# Binder substitutions against a SnoaL-like protein

The target is a bacterial SnoaL-like domain-containing protein.

Target sequence: MNTDFAKEWLEAWNSHDLDKIMEHYSENIDFVSPIIQQMGINAEGKISNKSDLKDYFSKALQKYPDLHFELYHELKGANSTVLFYRSVNNSFSAEYMELNNEGKVSKVRAHYKFEK

Starting minibinder: SNFDKKIEDLTDEELKEIVYDLGDQMVEFFIEERKELAGEEEVRREAEYEGYGIADEILEEAREYIAAAQ

Predicted structure:
């Protein structure tokens, strides 16, 4: 019954509506992405609170004003999901997410493959 | 644009390269999360089962998506 999550997450990002995007995330977030390293935000590629995550997403939306994700598949687990989608810079992403009891994302491990 | 190919225009070889590279990355993540488990071989085996299991499902679904777009 998480069909609504993936679609709402994607719609939020594609609308560039930062507040709608942030509604999907827990106050206690364990977020890791190579893009955090690539954008020079920190060397570990990690963010551990919602306020810092919002700042990061804001910078990402500014850097990619034409951002448009295309979802190919969602692989649902018991308390987790993997979104396979077309992301920024002509990349493919497999984004692993865990959801807490409120249906908010509490852990993210983002993975990217750039087309040559 | 910066998107040279739509997913439906990828050859099967190109698609496999993309999906299994993502799978390799997920396996590394699962290994990192399970460092506390006994036995290095057991940790790697479980991480590979989960990570490549996910990759295999992604690949199959992507193939179906591409076929439907043809």

Every structure and binding outcome here is computed by prediction rather than measured.

## The charged edges

Q: What does p.Glu33Asp/p.Tyr65Arg do to the starting binder?

A: It is predicted to strengthen binding and becomes the current lead. On binder helix 1, the shorter Asp33 keeps the salt bridges to target Lys107 and Arg109. On helix 2, Arg65 still lies against target Tyr72 but replaces a hydrogen bond to target Glu70 with a salt bridge. Better charge pairing may help, though neither substitution can be credited alone.

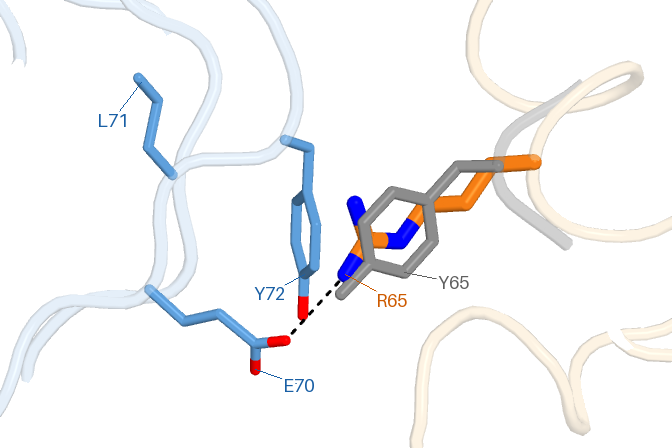
Binder p.Tyr65Arg, with the old side chain gray, the new one orange, and target Glu70, Leu71 and Tyr72 blue. In every panel, a dashed line is a polar contact in that particular model; some don't hold up in repeat predictions, and the text doesn't count them.

## The N-terminal loop and helix contacts

Q: How does the current lead respond to p.Asn2Ile/p.Glu61Ala?

A: A large boost in binding is predicted, and both substitutions are carried forward. Binder Ile2 only grazes the target, while Ala61 on helix 2 touches target His73 as the glutamate did. The benefit may be indirect: binder Phe3 gains a backbone hydrogen bond to target Arg86 and contact with target Lys113, which also pairs with binder Glu17.

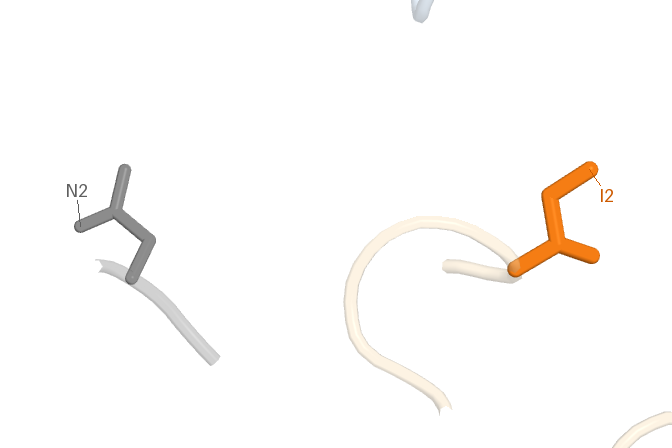
Binder p.Asn2Ile, with the old binder overlaid on the new pose and no target residue near enough to draw.

Q: What follows from p.Phe3Lys/p.Ile7Phe in the binder's loop?

A: The pair is expected to reduce affinity sharply. Binder Phe3 nestles among target Asn90, Phe92, Lys113, Phe114 and Glu115. Lysine keeps the backbone hydrogen bond but touches only Glu115 of that group. Binder Phe7 adds contact with target Phe92, apparently too little to replace the lost aromatic packing.

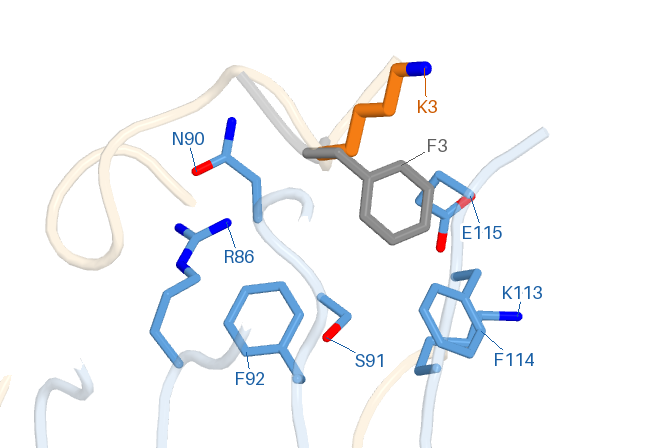
Binder p.Phe3Lys among target residues including Arg86, Phe92, Phe114 and Glu115.

Q: How does p.Phe3Asp/p.Phe30Val fare?

A: It is predicted to weaken binding. Binder Asp3 loses the backbone bond to target Arg86 and merely brushes target Asn90 and Glu115. On helix 1, Val30 fails to reach target Tyr96, where the phenylalanine rested. Removing either ring could account for the decline.

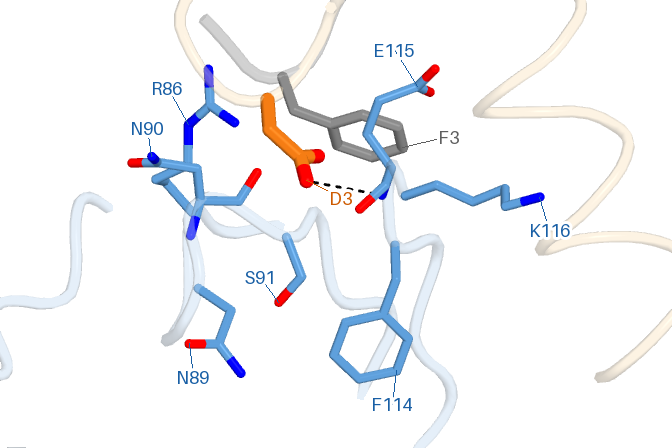
Binder p.Phe3Asp near target Arg86, Asn90, Phe114 and Glu115.

## Around target Lys107 and Arg109

Q: What happens with p.Asp33Val alone?

A: Binding is predicted to diminish greatly. Binder Asp33 pairs with target Lys107 and Arg109, which a nonpolar valine cannot do. The variant cannot be placed reliably on the target, so its contacts are unknown, but this single substitution suggests that the acid matters.

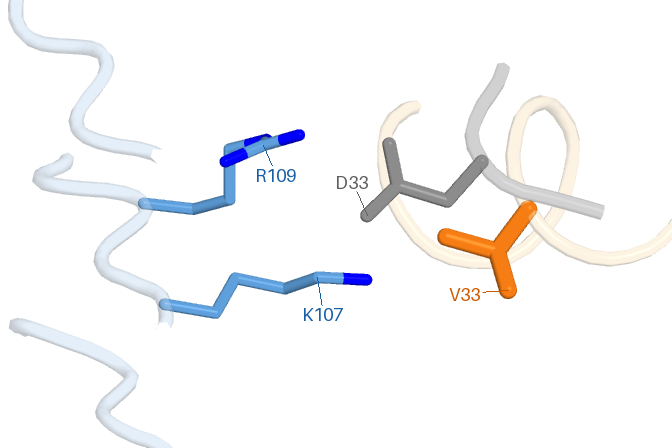
Binder p.Asp33Val with target Lys107 and Arg109.

Q: What if the binder carries p.Phe30Glu/p.Asp33Glu?

A: This is expected to reduce affinity. Binder Glu30 gives up the contact with target Tyr96, and Glu33 bridges to target Arg109 but no longer to Lys107. Lost ring packing, a less suitable reach for the acid, or both may be responsible.

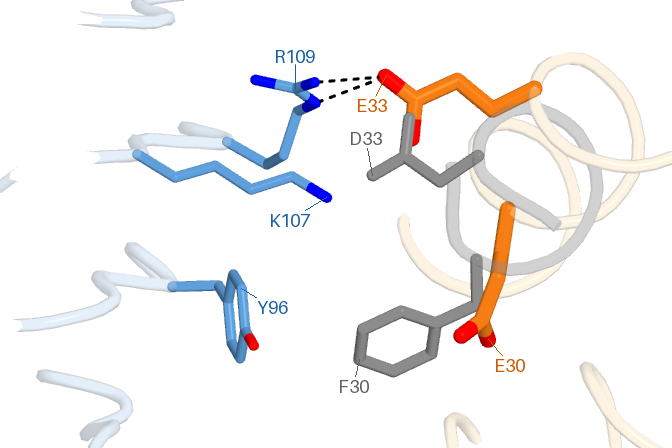
Binder p.Phe30Glu/p.Asp33Glu beside target Tyr96, Lys107 and Arg109.

Q: How does p.Asp33Glu/p.Arg65Leu compare with the current lead?

A: Much weaker binding is predicted. Here binder Glu33 retains the bridges to target Lys107 and Arg109, so the longer acid can make them. Binder Leu65 stays against target Tyr72 but cannot pair with target Glu70. That lost attraction is a plausible cause, although it is not isolated and binder Phe29 also leaves target His111.

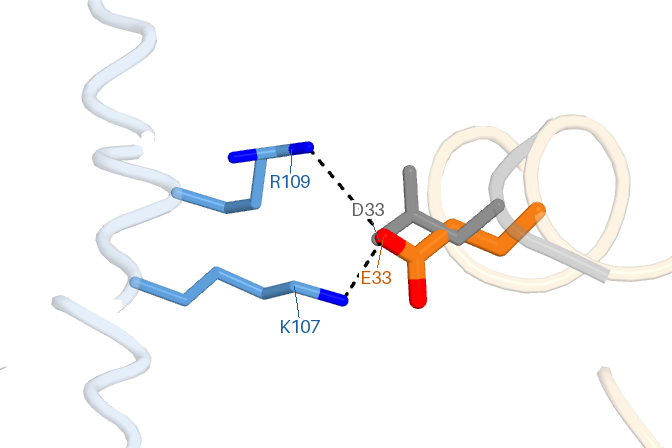
Binder p.Asp33Glu with target Lys107 and Arg109.

Q: What is the effect of p.Phe3Leu/p.Asp33Ser?

A: The variant is predicted to weaken binding severely. Binder Leu3 preserves most of the ring's contacts, losing target Asn90, whereas the short, neutral Ser33 makes no lasting contact. The missing salt bridges probably contribute, and the loop substitution may add to the cost.

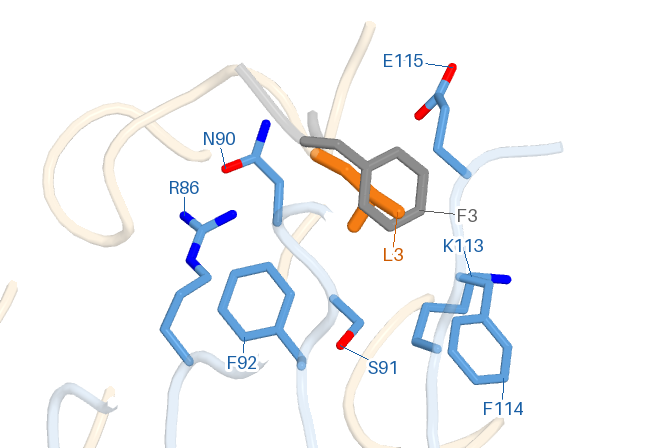
Binder p.Phe3Leu among target Arg86, Asn90, Phe92, Lys113 and their neighbours.

## Along the binder's helices

Q: What does p.Gly51Ala do in helix 2?

A: It is expected to reduce affinity. Neither glycine nor alanine steadily touches the target here. Elsewhere, binder Phe29 shifts from target Val32 to Tyr96, but the contacts offer no clear explanation.

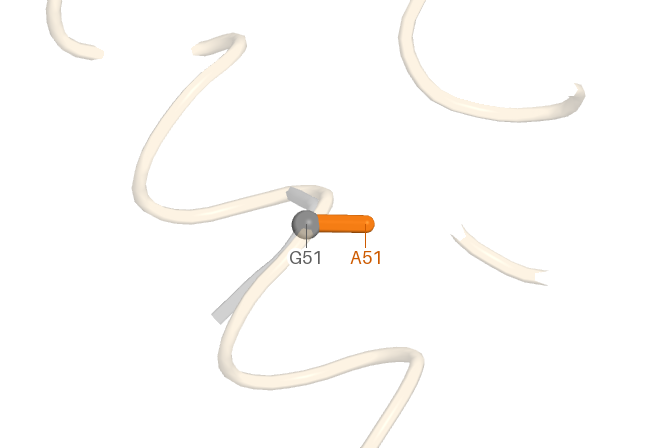
Binder p.Gly51Ala, with no target residue close enough to show.

Q: What comes of p.Asp33Trp/p.Ala61Leu?

A: Predicted binding diminishes steeply. Binder Trp33 leans on target Tyr96 and Glu98 instead of pairing with Lys107 and Arg109, while binder Leu61 still meets target His73. Added bulk seems a poor replacement for complementary charge, though the leucine may share the blame.

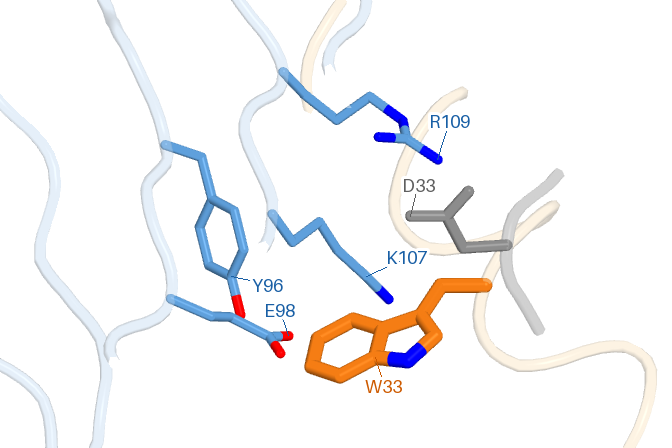
Binder p.Asp33Trp with target Tyr96, Glu98, Lys107 and Arg109.

Q: Where does p.Phe30His/p.Asp33Asn leave the design?

A: It is predicted to weaken binding greatly. Binder His30 does not maintain contact with target Tyr96. Binder Asn33 resembles aspartate in shape but offers only a hydrogen bond to target Lys107 in place of the salt bridges. Similar shapes appear insufficient when the chemistry changes.

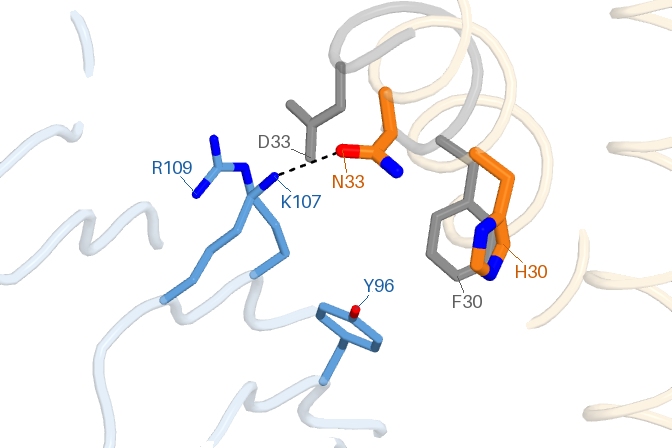
Binder p.Phe30His/p.Asp33Asn near target Tyr96, Lys107 and Arg109.

Q: What does p.Glu40Pro do in helix 2?

A: It is expected to enhance affinity, and this variant becomes the current lead. Binder residue 40 has no stable contact with the target before or after, so the interface does not explain the gain. Proline often suits the first turn of a helix and may steady the binder's fold here.

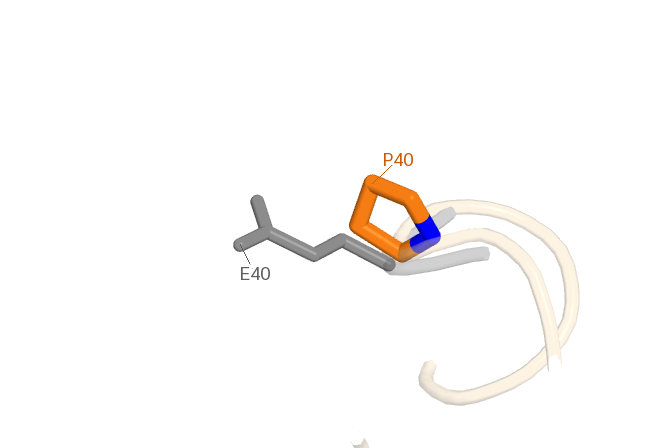
Binder p.Glu40Pro, with no target residue close enough to show.

## The loop beside target Arg86

Q: How does the current lead respond to p.Phe3Lys/p.Lys6Ser?

A: A large reduction in affinity is expected. Binder Lys3 forms backbone hydrogen bonds with target Asn90 and Glu115 but abandons Arg86, Phe92, Lys113 and Phe114. Binder residue 6 only skims target Arg86 in either form, making the missing ring the likelier cause.

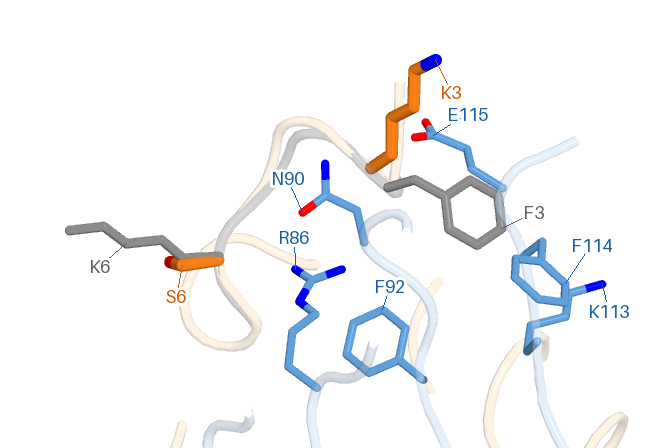
Binder p.Phe3Lys/p.Lys6Ser with target Arg86, Asn90, Phe92, Lys113, Phe114 and Glu115.

Q: What results from p.Lys5Trp/p.Ala61Ser?

A: Together they are predicted to diminish binding sharply. Binder Trp5 touches target Glu115 and loses the backbone bond to target Arg86. Binder Phe3 also lets go of target Arg86, Asn90 and Phe92. This apparent displacement of the loop may outweigh the hydrogen bond that binder Ser61 gains to target His73.

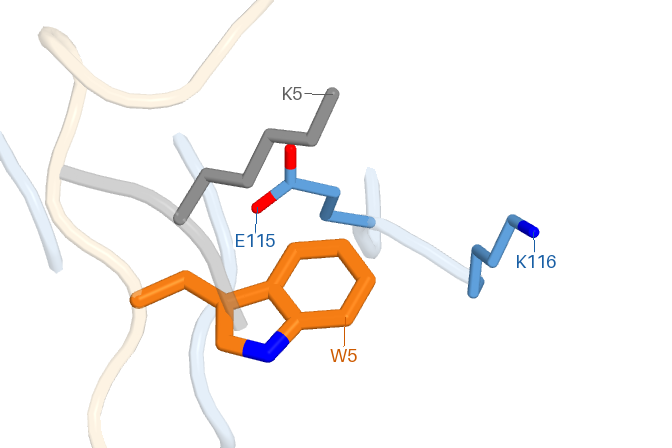
Binder p.Lys5Trp beside target Glu115 and Lys116.

Q: What happens with p.Phe3Met alone?

A: Weaker binding is predicted. Methionine keeps the backbone bond to target Arg86 and most of the packing, but loses target Asn90, and binder Leu10 parts from target Phe92. New contacts from binder Asp4 and Ile7 do not appear to compensate. A flat, rigid ring probably fills this site better than a flexible chain.

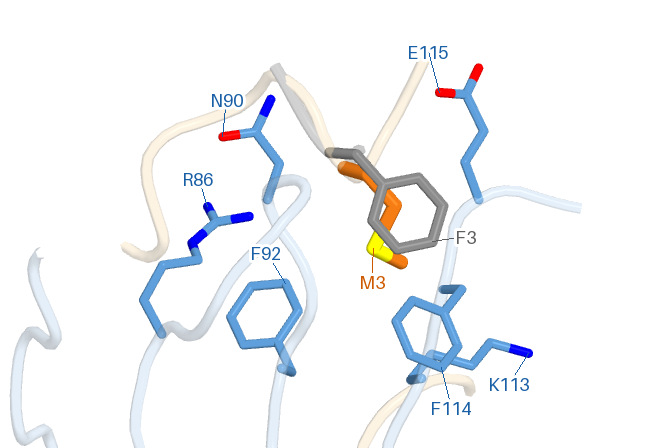
Binder p.Phe3Met among target Arg86, Asn90, Phe92, Lys113, Phe114 and Glu115.

Q: How does the neighbouring p.Asp4Gln fare?

A: Predicted binding is essentially unchanged, and the current lead stays. Binder Asp4 only brushes target Arg86 and Asn90, and glutamine does likewise while also grazing Glu115. Such light contact may leave little preference between the two.

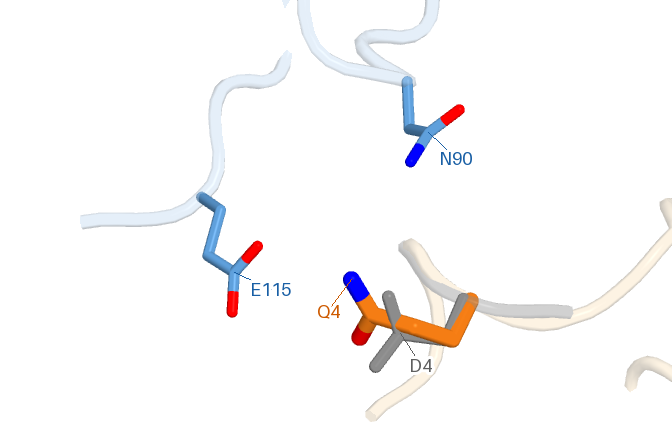
Binder p.Asp4Gln near target Asn90 and Glu115.

## The target's sheet face

Q: What is the effect of p.Met26Arg/p.Ile58Gln?

A: The pair is expected to reduce affinity drastically. In the current lead, Met26 on helix 1 rests on target His111, and Ile58 on helix 2 covers target Phe84. No dependable arrangement emerges for the variant. Charged or polar groups plausibly disrupt this largely nonpolar surface, but the two effects cannot be separated.

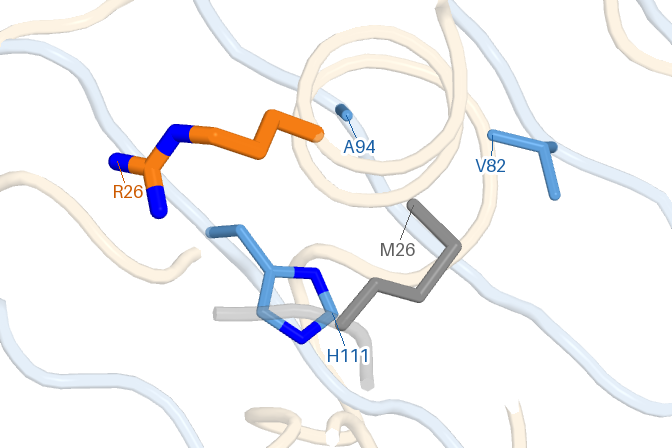
Binder p.Met26Arg, overlaid on the earlier design's pose, with target Val82, Ala94 and His111.

Q: What follows from p.Lys5Leu/p.Asp21Asn?

A: Binding is predicted to weaken greatly. Binder Leu5 preserves the backbone bond to target Arg86. On helix 1, Asn21 still touches target Lys113 but cannot form a salt bridge, and binder Glu17 loses its bridge to the same lysine. Lost charge pairing is the likelier cause, though the leucine may contribute.

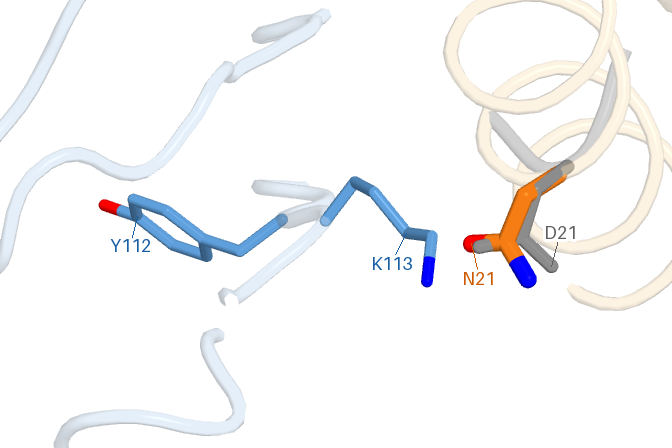
Binder p.Asp21Asn beside target Tyr112 and Lys113.

## The whole interface

The best design overall carries p.Asn2Ile/p.Glu33Asp/p.Glu40Pro/p.Glu61Ala/p.Tyr65Arg. It has a confidently modelled interface and is predicted to bind far more strongly than the starting binder.

Final sequence: SIFDKKIEDLTDEELKEIVYDLGDQMVEFFIEDRKELAGPEEVRREAEYEGYGIADEILEAARERIAAAQ

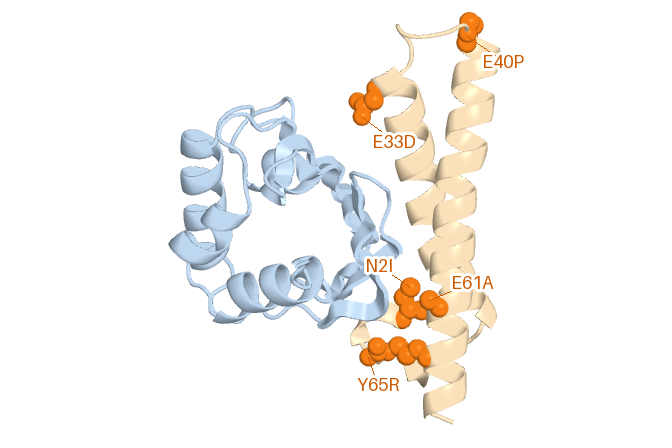
The final complex, with the target pale blue, the binder pale orange, and side chains that differ from the start as orange spheres.

The predictions favor a binder that lays nonpolar side chains across the target's sheet. Binder Ile7, Leu10, Ile18, Leu22, Met26, Ile54 and Ile58 cover a surface that includes target Tyr72, Leu75, Val82, Phe84, Phe92 and His111, while binder Phe30 meets target Tyr96. In the binder's loop, phenylalanine is the preferred residue among those tried at position 3, with the backbones of residues 3 and 5 bonded to target Arg86.

Around this centre, the predictions favor complementary charges. The clearest case is an acid at binder position 33, aspartate in the best design, facing target Lys107 and Arg109. Paired substitutions also support binder Glu17 and Asp21 beside target Lys113, and binder Arg65 beside target Glu70. Binder Ile2 and Ala61 are favored as a pair, and away from the interface the models prefer binder Pro40 and Gly51.

The changes to avoid, by these predictions, are neutralizing the binder's paired charges, removing its rings at positions 3 and 30, pulling its loop away from target Arg86, and putting polar side chains at positions 26 and 58 together.